Designing a minibinder for an IPExxxVDY family protein

A leucine on the target's first strand lies amid the binder's aromatic side chains while its backbone pairs with a binder strand. The target is an IPExxxVDY family protein from a Bacteroidota bacterium, and the binder is a 79-residue miniprotein. All structures here are computed, and every effect on binding comes from calculation rather than experiment.

Target sequence: MAKFTLDIEYDYDFNLIGLCCHARDYKICWSINNYLGFDFTRQDNLKLITKVSTSEFSFFYYEDEDAQQEYSLISNRGTGGLLLPEQKQADYFLKLSGPVSNKQMERLIGKLKELDIIITAFPIEVEHLKSKQNLLLE

Starting binder: GPEKHLLTVAPSTKEDPKTGLIPAYIFLRTVDGKEYQFDFKVKKDAKEWIYKRYIRKAFRTIGLKYKSKDTEIKRITLN

Predicted structure:
């Protein structure tokens, strides 16, 4: 019997999309599900604990088993501040883990922009984010 | 042999009070009869999607893809 140790995801090998959207979390979640055929469901809020506060961020999760991809929709605006302060313009992030081509990413961004509630959607380079550890979901 | 992979998810009850994490295990018997153990840690209130991430990672580690249609999953608690 072979034995392995699995670590929590500390790699930053995922794709990140910033979303500018004035709608509330449940509205953007419903709109993405309806238009893209996704099945995001609400999870317990993502908690960010600092010395001075605890901030909570809306968090939705969807798995595409056939594509071997998982998606997280996360609010940038929490109860005590921003999840990624260096990305103030984003209201939400869409995190995509799993195999995806550049063409598939461009298509996904294009379809997100077709939603009337989404002002814009843009790819974010995770490597250079100072707060990227806040995107490691456990 | 079995037509499905057999997978058991086994969180323990022994929480580390400093971290709030519990040891957890995946035991996997693939359709070809090979057996694997995967050790990991989760928060004691970890939700189903967290365990599913570890299940997917377990299959990927041995060069397979997790599919719900070819895998039978059960859960037990280790004391």
């Amino acid at each position: 019997m072979a034995k392995f140790t699995l670590d929590i995801e500390y790699d930053y090998d995922f794709n990140l999309i910033g979303l500018c959207c004035h709608a509330r979390d449940y509205k953007i979640c419903w709109s993405i599900n309806n238009y893209l055929g996704f099945d995001f469901t609400r999870q317990d809020n993502l908690k960010l604990i600092t010395k001075v506060s605890t901030s909570e961020f809306s968090f939705f999760y969807y798995e595409d088993e056939d594509a071997q991809q998982e998606y997280s929709l996360i609010s940038n605006r929490g109860t005590g501040g921003l999840l990624l302060p260096e990305q103030k313009q984003a209201d939400y992030f869409l995190k995509l883990s799993g195999p995806v081509s550049n063409k598939q990413m461009e298509r996904l961004i294009g379809k997100l922009k077709e939603l009337d509630i989404i002002i814009t959607a843009f790819p974010i380079e995770v490597e250079h984010l100072k707060s990227k550890q806040n995107l490691l979901l456990e | 042999g079995p037509e499905k992979h057999l997978l058991t998810v086994a969180p323990s009850t022994k929480e580390d009070p400093k971290t709030g994490l519990i040891p957890a295990y995946i035991f996997l018997r693939t359709v070809d009869g090979k057996e694997y153990q995967f050790d990991f840690k989760v928060k004691k209130d970890a939700k189903e999607w967290i365990y599913k991430r570890y299940i997917r990672k377990a299959f990927r580690t041995i060069g397979l893809k997790y599919k719900s249609k070819d895998t039978e999953i059960k859960r037990i608690t280790l004391n």

That leucine is Leu6. The binder's third strand runs along target residues Met1 to Leu6, while its helix faces target Phe59, Tyr61, Glu63, Glu70 and the chain end at Glu138. Each candidate is built on the best design so far, the current lead, and compared with it.

The first candidate, F40M, is predicted to be harmless, with no real gain. Binder Phe40, on the third strand, packs against target Leu6, and methionine does the same, so an aromatic ring seems unnecessary. The starting design remains the current lead.

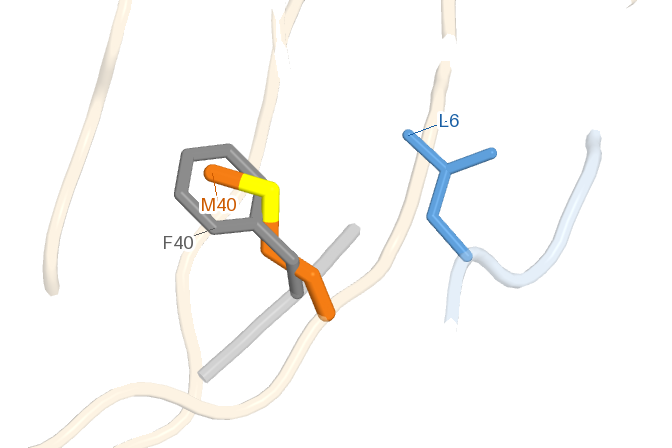
F40M beside target Leu6, with the old side chain gray, the new one orange and target residues blue. Dashes in these pictures mark polar contacts in a single prediction; the text counts only contacts that most of the models share.

Q37Y with F40W is predicted to be neutral. Like the glutamine before it, binder Tyr37 lies against target Met1 and Lys3 and makes backbone hydrogen bonds to Ala2 and Phe4. The tryptophan still covers target Leu6. Larger rings evidently fit, but neither is kept.

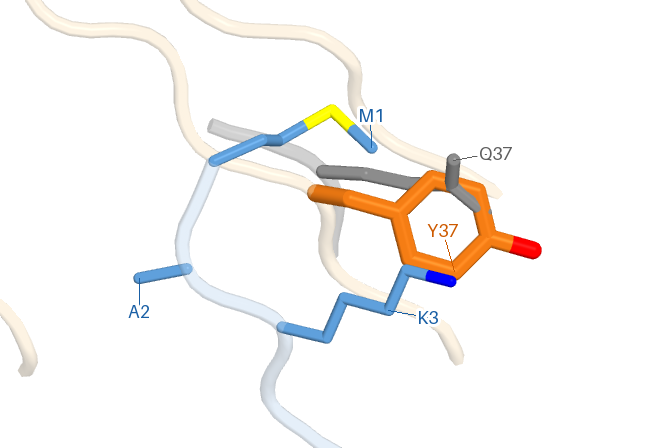
Q37Y with target Met1, Ala2 and Lys3.

Next come L21K and K67R, a pair predicted to be helpful. Leu21, on the binder's second strand, has no steady partner, whereas lysine forms salt bridges with target Glu9 and Glu138. Binder loop residue 67 only grazes the target, near Glu65, before and after. The salt bridges are the likelier cause, though the mutations are not tested apart. This candidate becomes the current lead.

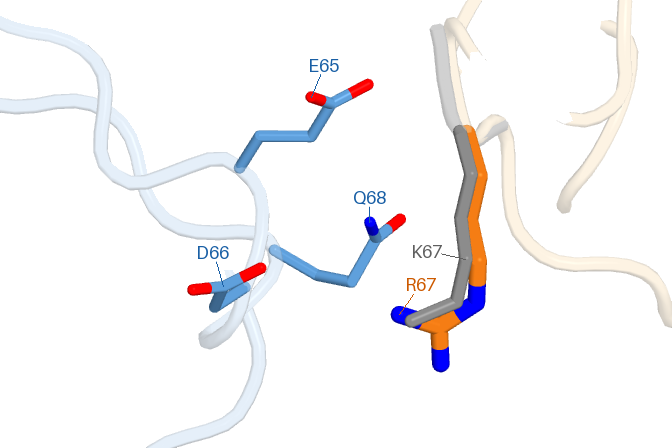
K67R near target Glu65, Asp66 and Gln68.

E35V plus Q37I leaves predicted binding about the same and is not adopted. Both binder positions keep their packing on target Met1 and their backbone hydrogen bonds. Strands pair through the main chain, which probably explains the tolerance.

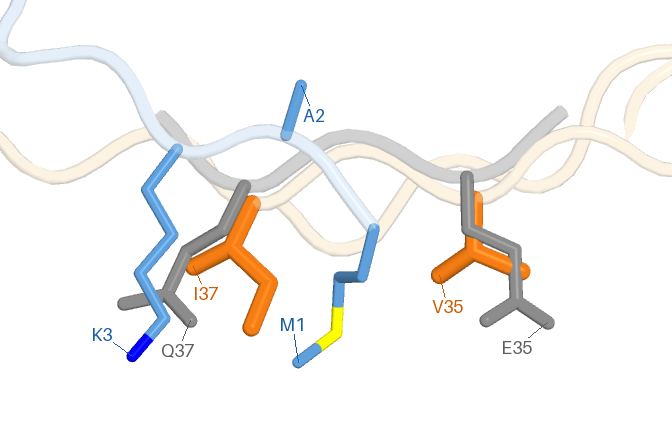
Q37I and E35V along target Met1, Ala2 and Lys3.

Combining R56G with S68T is predicted to be harmful. Arg56, on the binder helix, forms salt bridges with target Glu63 and Glu70 and a hydrogen bond with Tyr61, and glycine loses them all. Threonine preserves the serine's hydrogen bonds to target Glu65, so suspicion falls on the missing arginine.

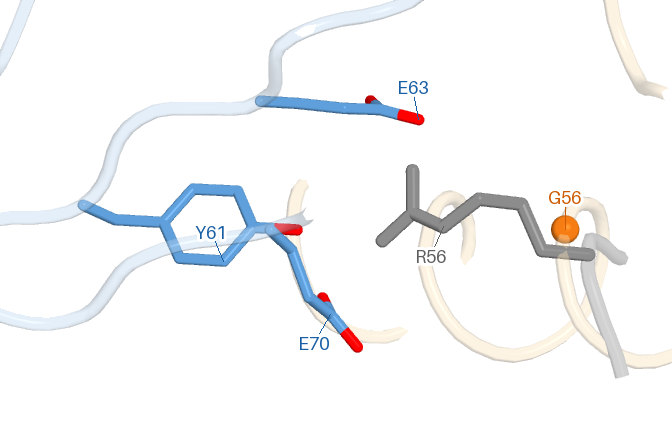
R56G with target Tyr61, Glu63 and Glu70.

For Q37R with R53K, the prediction is little change. Binder Arg37 keeps the strand pairing, although it brings a like charge near target Lys3. On the helix, lysine retains the arginine's salt bridge to target Glu70 but drops its hydrogen bonds to the backbone of Leu136 and Leu137. Those bonds appear dispensable in this combination, and the current lead stands.

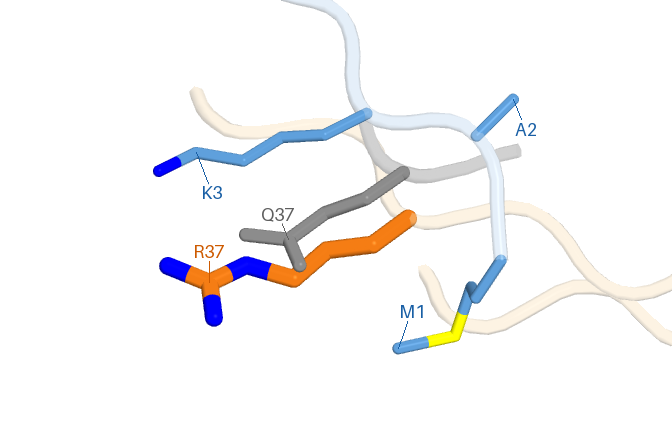
Q37R with target Met1, Ala2 and Lys3.

I50V and T77I together are predicted to be helpful. On the binder helix, Ile50 packs against target Glu138, which the smaller valine only brushes. Binder loop position 77 has no steady target contact either way. The contacts do not explain the gain, but both mutations are carried forward.

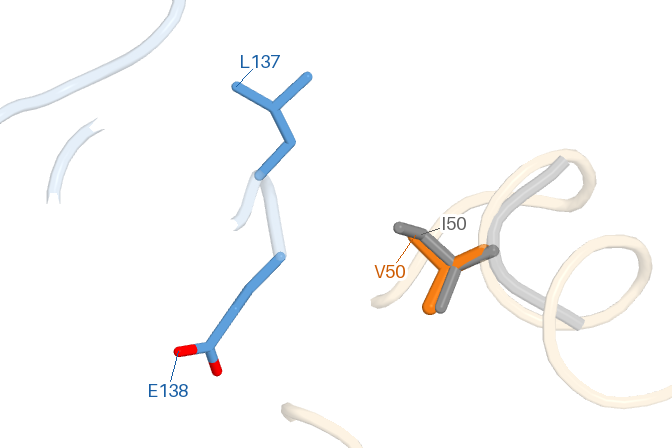
I50V near target Leu137 and Glu138.

F40D is predicted to be very harmful. The binder's aspartate still touches target Leu6 and adds hydrogen bonds to the backbone of Asp7 and Ile8, but it sits close to the negative charge of Asp7. Since phenylalanine, methionine and tryptophan all serve here, repulsion and the loss of nonpolar cover probably outweigh the new bonds.

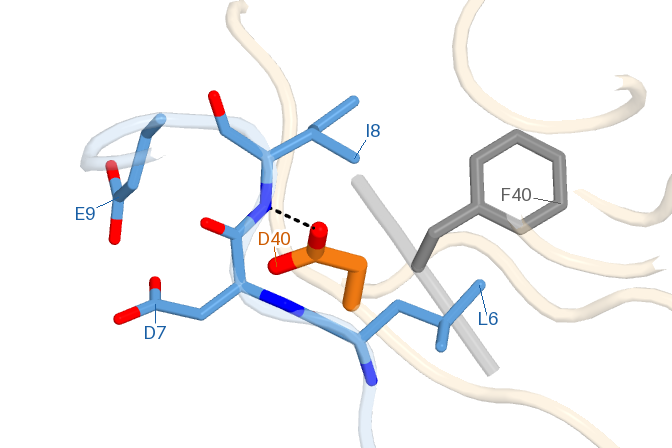
F40D with target Leu6, Asp7, Ile8 and Glu9.

The mutation W49R, on the binder helix, is predicted to be helpful. Tryptophan packs against target Phe59, Tyr61 and Leu137. Arginine keeps the aromatic partners, rests on target Glu138, and hydrogen bonds to that residue's backbone and to Gln43. Binder Lys43 also replaces Lys21 as the salt bridge partner of Glu138. Arginine's flat, charged tip can both lie against rings and donate hydrogen bonds, which plausibly suits this mixed surface. It joins the current lead.

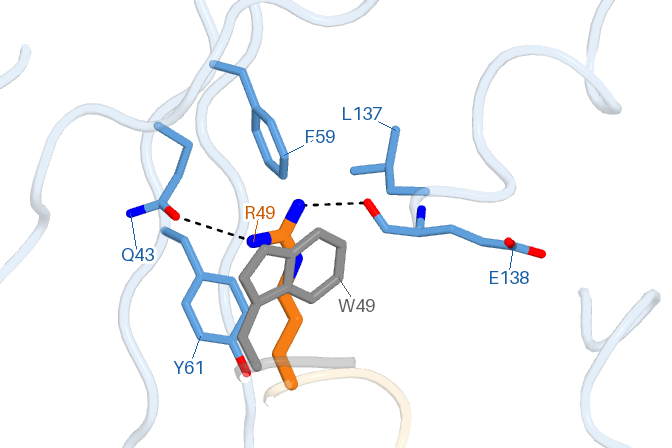
W49R among target Gln43, Phe59, Tyr61, Leu137 and Glu138.

At the same position, R49K is predicted to be strongly harmful. Lysine only skims target Gln43 and Phe59, losing the arginine's packing and hydrogen bonds. Positive charge alone is therefore insufficient, and the broad, flat group that arginine and tryptophan both offer seems to matter.

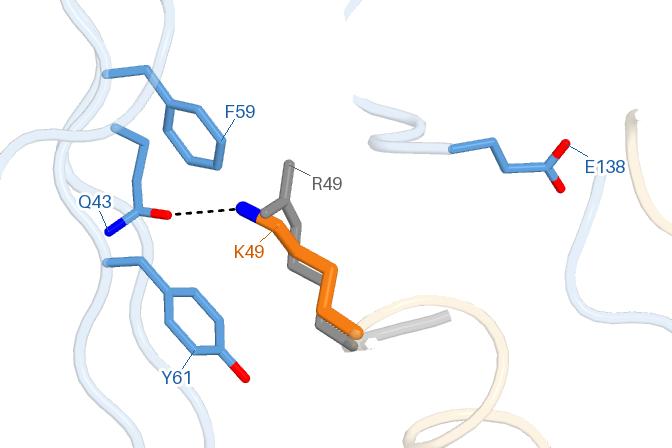
R49K with target Gln43, Phe59, Tyr61 and Glu138.

The prediction for T61F is harmful. Threonine and phenylalanine at this position on the binder helix both pack against target Phe4. Elsewhere, binder Arg49 loses its hydrogen bonds to target Gln43 and Glu138, and binder Lys21 takes over the Glu138 salt bridge from Lys43. The bulkier ring may disturb how the helix sits.

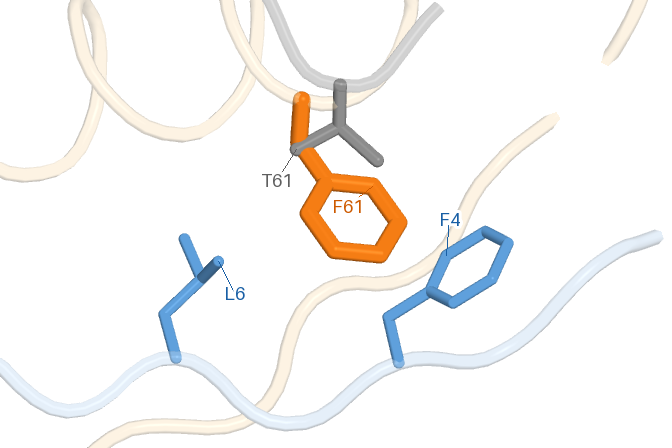
T61F beside target Phe4 and Leu6.

K21L paired with Q37E is predicted to be harmful. Restoring the binder's leucine removes the salt bridge to target Glu9, while glutamate keeps the glutamine's contacts without forming a salt bridge to target Lys3. This fits a useful role for Lys21, although the added negative charge could also cost something against an acidic site.

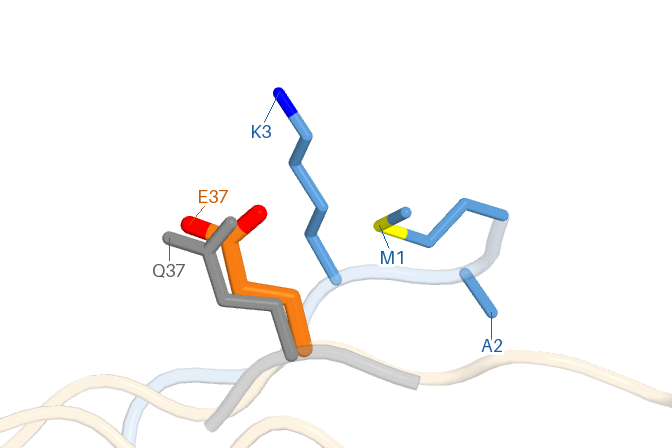
Q37E with target Met1, Ala2 and Lys3.

With R49A and R67G, the predicted harm is large. Alanine retains only the packing on target Tyr61, giving up Gln43, Phe59 and Glu138. Binder residue 67 has only glancing contact as either arginine or glycine. Given the lysine result, the loss of Arg49 is the likelier cause.

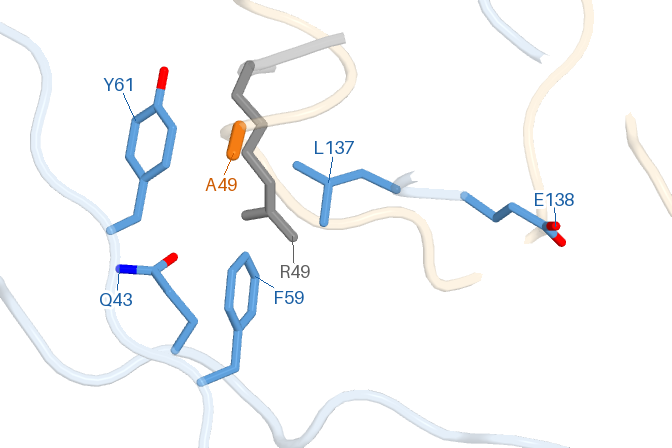
R49A among target Gln43, Phe59, Tyr61, Leu137 and Glu138.

R53F with R67N is predicted to be severely harmful. In the current lead, binder Arg53 packs on target Ile8, forms a salt bridge with Glu70 and hydrogen bonds to the Leu137 backbone. The candidate cannot be placed on the target with confidence, so its contacts are unknown. Phenylalanine cannot supply that salt bridge, which is one possible reason.

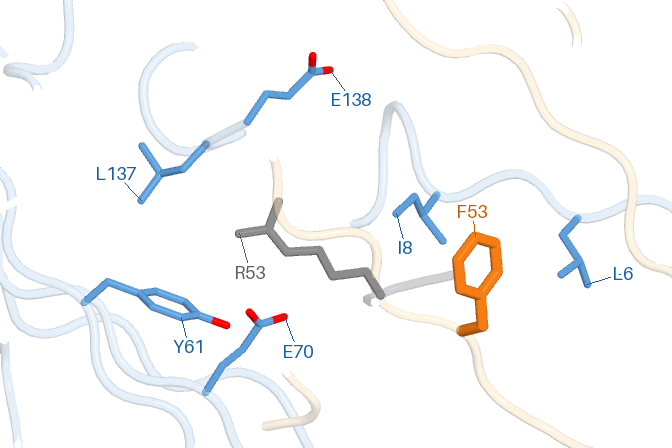
R53F, laid onto the earlier design's pose, with target Ile8, Glu70 and Leu137.

Making D39N and K52V together is predicted to be very harmful. The binder shifts, and the backbone of its residue 39 pairs with target Leu6 and Ile8 instead of Phe4 and Leu6, a slip of two residues along the strand. On the helix, valine loses the lysine's salt bridge to target Glu63. Either mutation could be responsible.

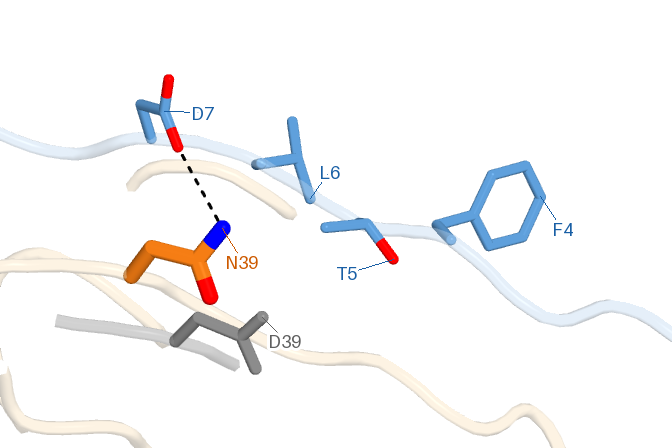
D39N along target Phe4, Thr5, Leu6 and Asp7.

Q37D with S68K is predicted to be highly harmful. Aspartate keeps the strand pairing but no longer packs on target Lys3. In the binder loop, lysine loses the serine's side chain and backbone hydrogen bonds to target Glu65, and farther away binder Lys47 parts from target Asp44. A new salt bridge from binder Lys52 to Glu65 apparently cannot compensate.

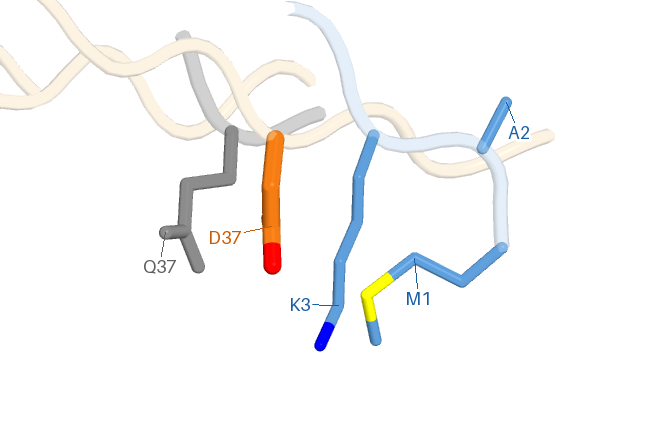
Q37D with target Met1, Ala2 and Lys3.

Large harm is predicted for K47H with R56E. Histidine, in the loop before the binder helix, loses the lysine's salt bridge to target Asp44. Glutamate replaces the arginine's attraction to target Glu63 and Glu70 with repulsion. The drop exceeds that of the earlier glycine candidate, as charge reversal would suggest, though the histidine may contribute.

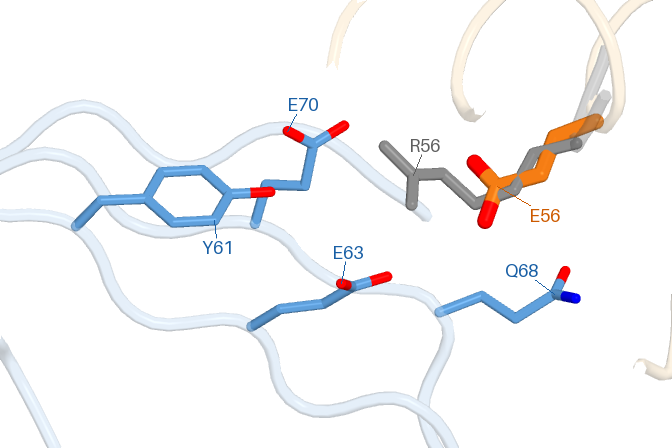
R56E facing target Tyr61, Glu63, Gln68 and Glu70.

R53A and K57R, both on the binder helix, are predicted to be very harmful together. Alanine hardly reaches target Ile8 and loses the links to Glu70 and Leu137. Arg57 keeps the lysine's packing on target Leu6 and Ile8 and adds a salt bridge to Asp11. Across the variants at position 53, only those able to pair with Glu70 hold up, suggesting that this bridge matters more.

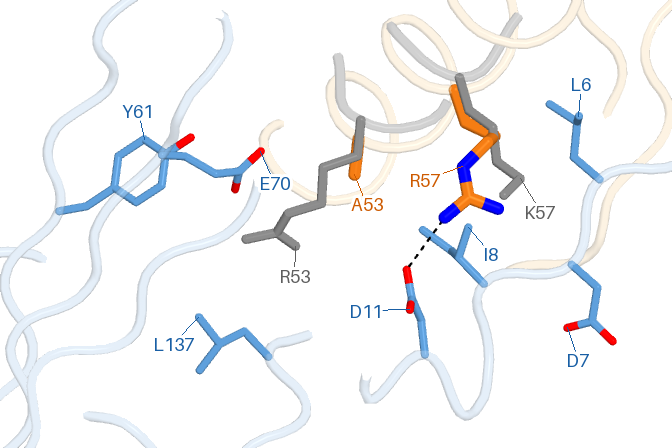
K57R and R53A with target Leu6, Ile8, Asp11, Glu70 and Leu137.

Y66F with S68A, in the binder loop, is predicted to be harmful. The backbone hydrogen bonds to target Gln68 and Glu65 survive, but alanine lacks the serine hydroxyl that also bonds to Glu65, and binder Arg49 loses its bond to target Gln43. The serine's loss is a plausible cause, though the tyrosine's hydroxyl goes too.

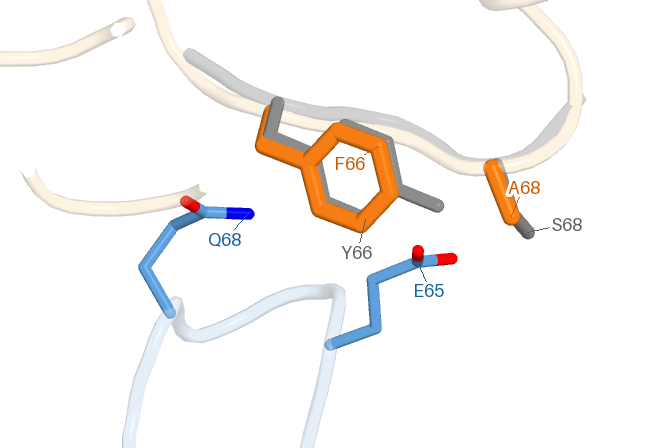
Y66F and S68A with target Glu65 and Gln68.

The best design overall is the W49R candidate, which also carries L21K, K67R, I50V and T77I. It is predicted to bind far better than the starting design, and its modelled interface is confident.

Final binder: GPEKHLLTVAPSTKEDPKTGKIPAYIFLRTVDGKEYQFDFKVKKDAKERVYKRYIRKAFRTIGLKYRSKDTEIKRIILN

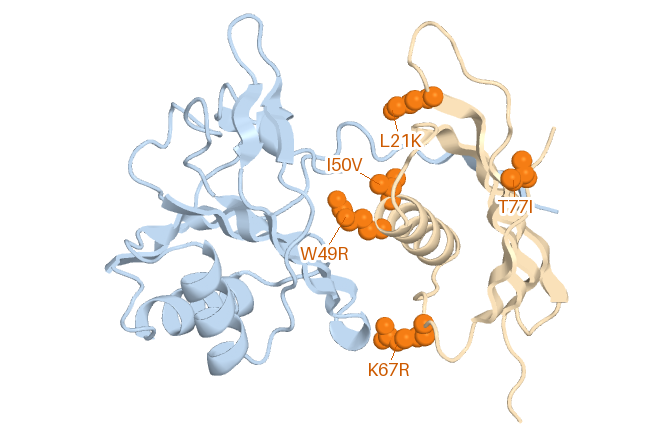
The final complex, with the target pale blue, the binder pale orange and side chains that differ from the start as orange spheres.

The predictions favor a binder whose residues 35 to 39 pair with the backbone of target Ala2, Phe4 and Leu6 without slipping. Binder position 37 accepts varied side chains, though both candidates with an acid there fare worse. Target Phe4, Leu6 and Ile8 suit nonpolar cover, with a hydrophobic residue rather than aspartate at binder position 40, and threonine rather than phenylalanine at 61.

Around that strand, the predictions favor positive binder residues facing the target's acids: Lys21 at Glu9, Lys47 at Asp44, Lys52 at Glu63, arginine or lysine at 53 for Glu70, and Arg56 between Glu63 and Glu70. A small hydroxyl side chain at binder position 68 appears to suit target Glu65. These preferences rest on paired mutations, so they are less certain than the preference at binder position 49, where arginine lies against target Phe59 and Tyr61 and bonds to Gln43 and Glu138. The changes to avoid are swapping that arginine for lysine, trimming the helix's long basic side chains, and placing negative charge beside the target's own.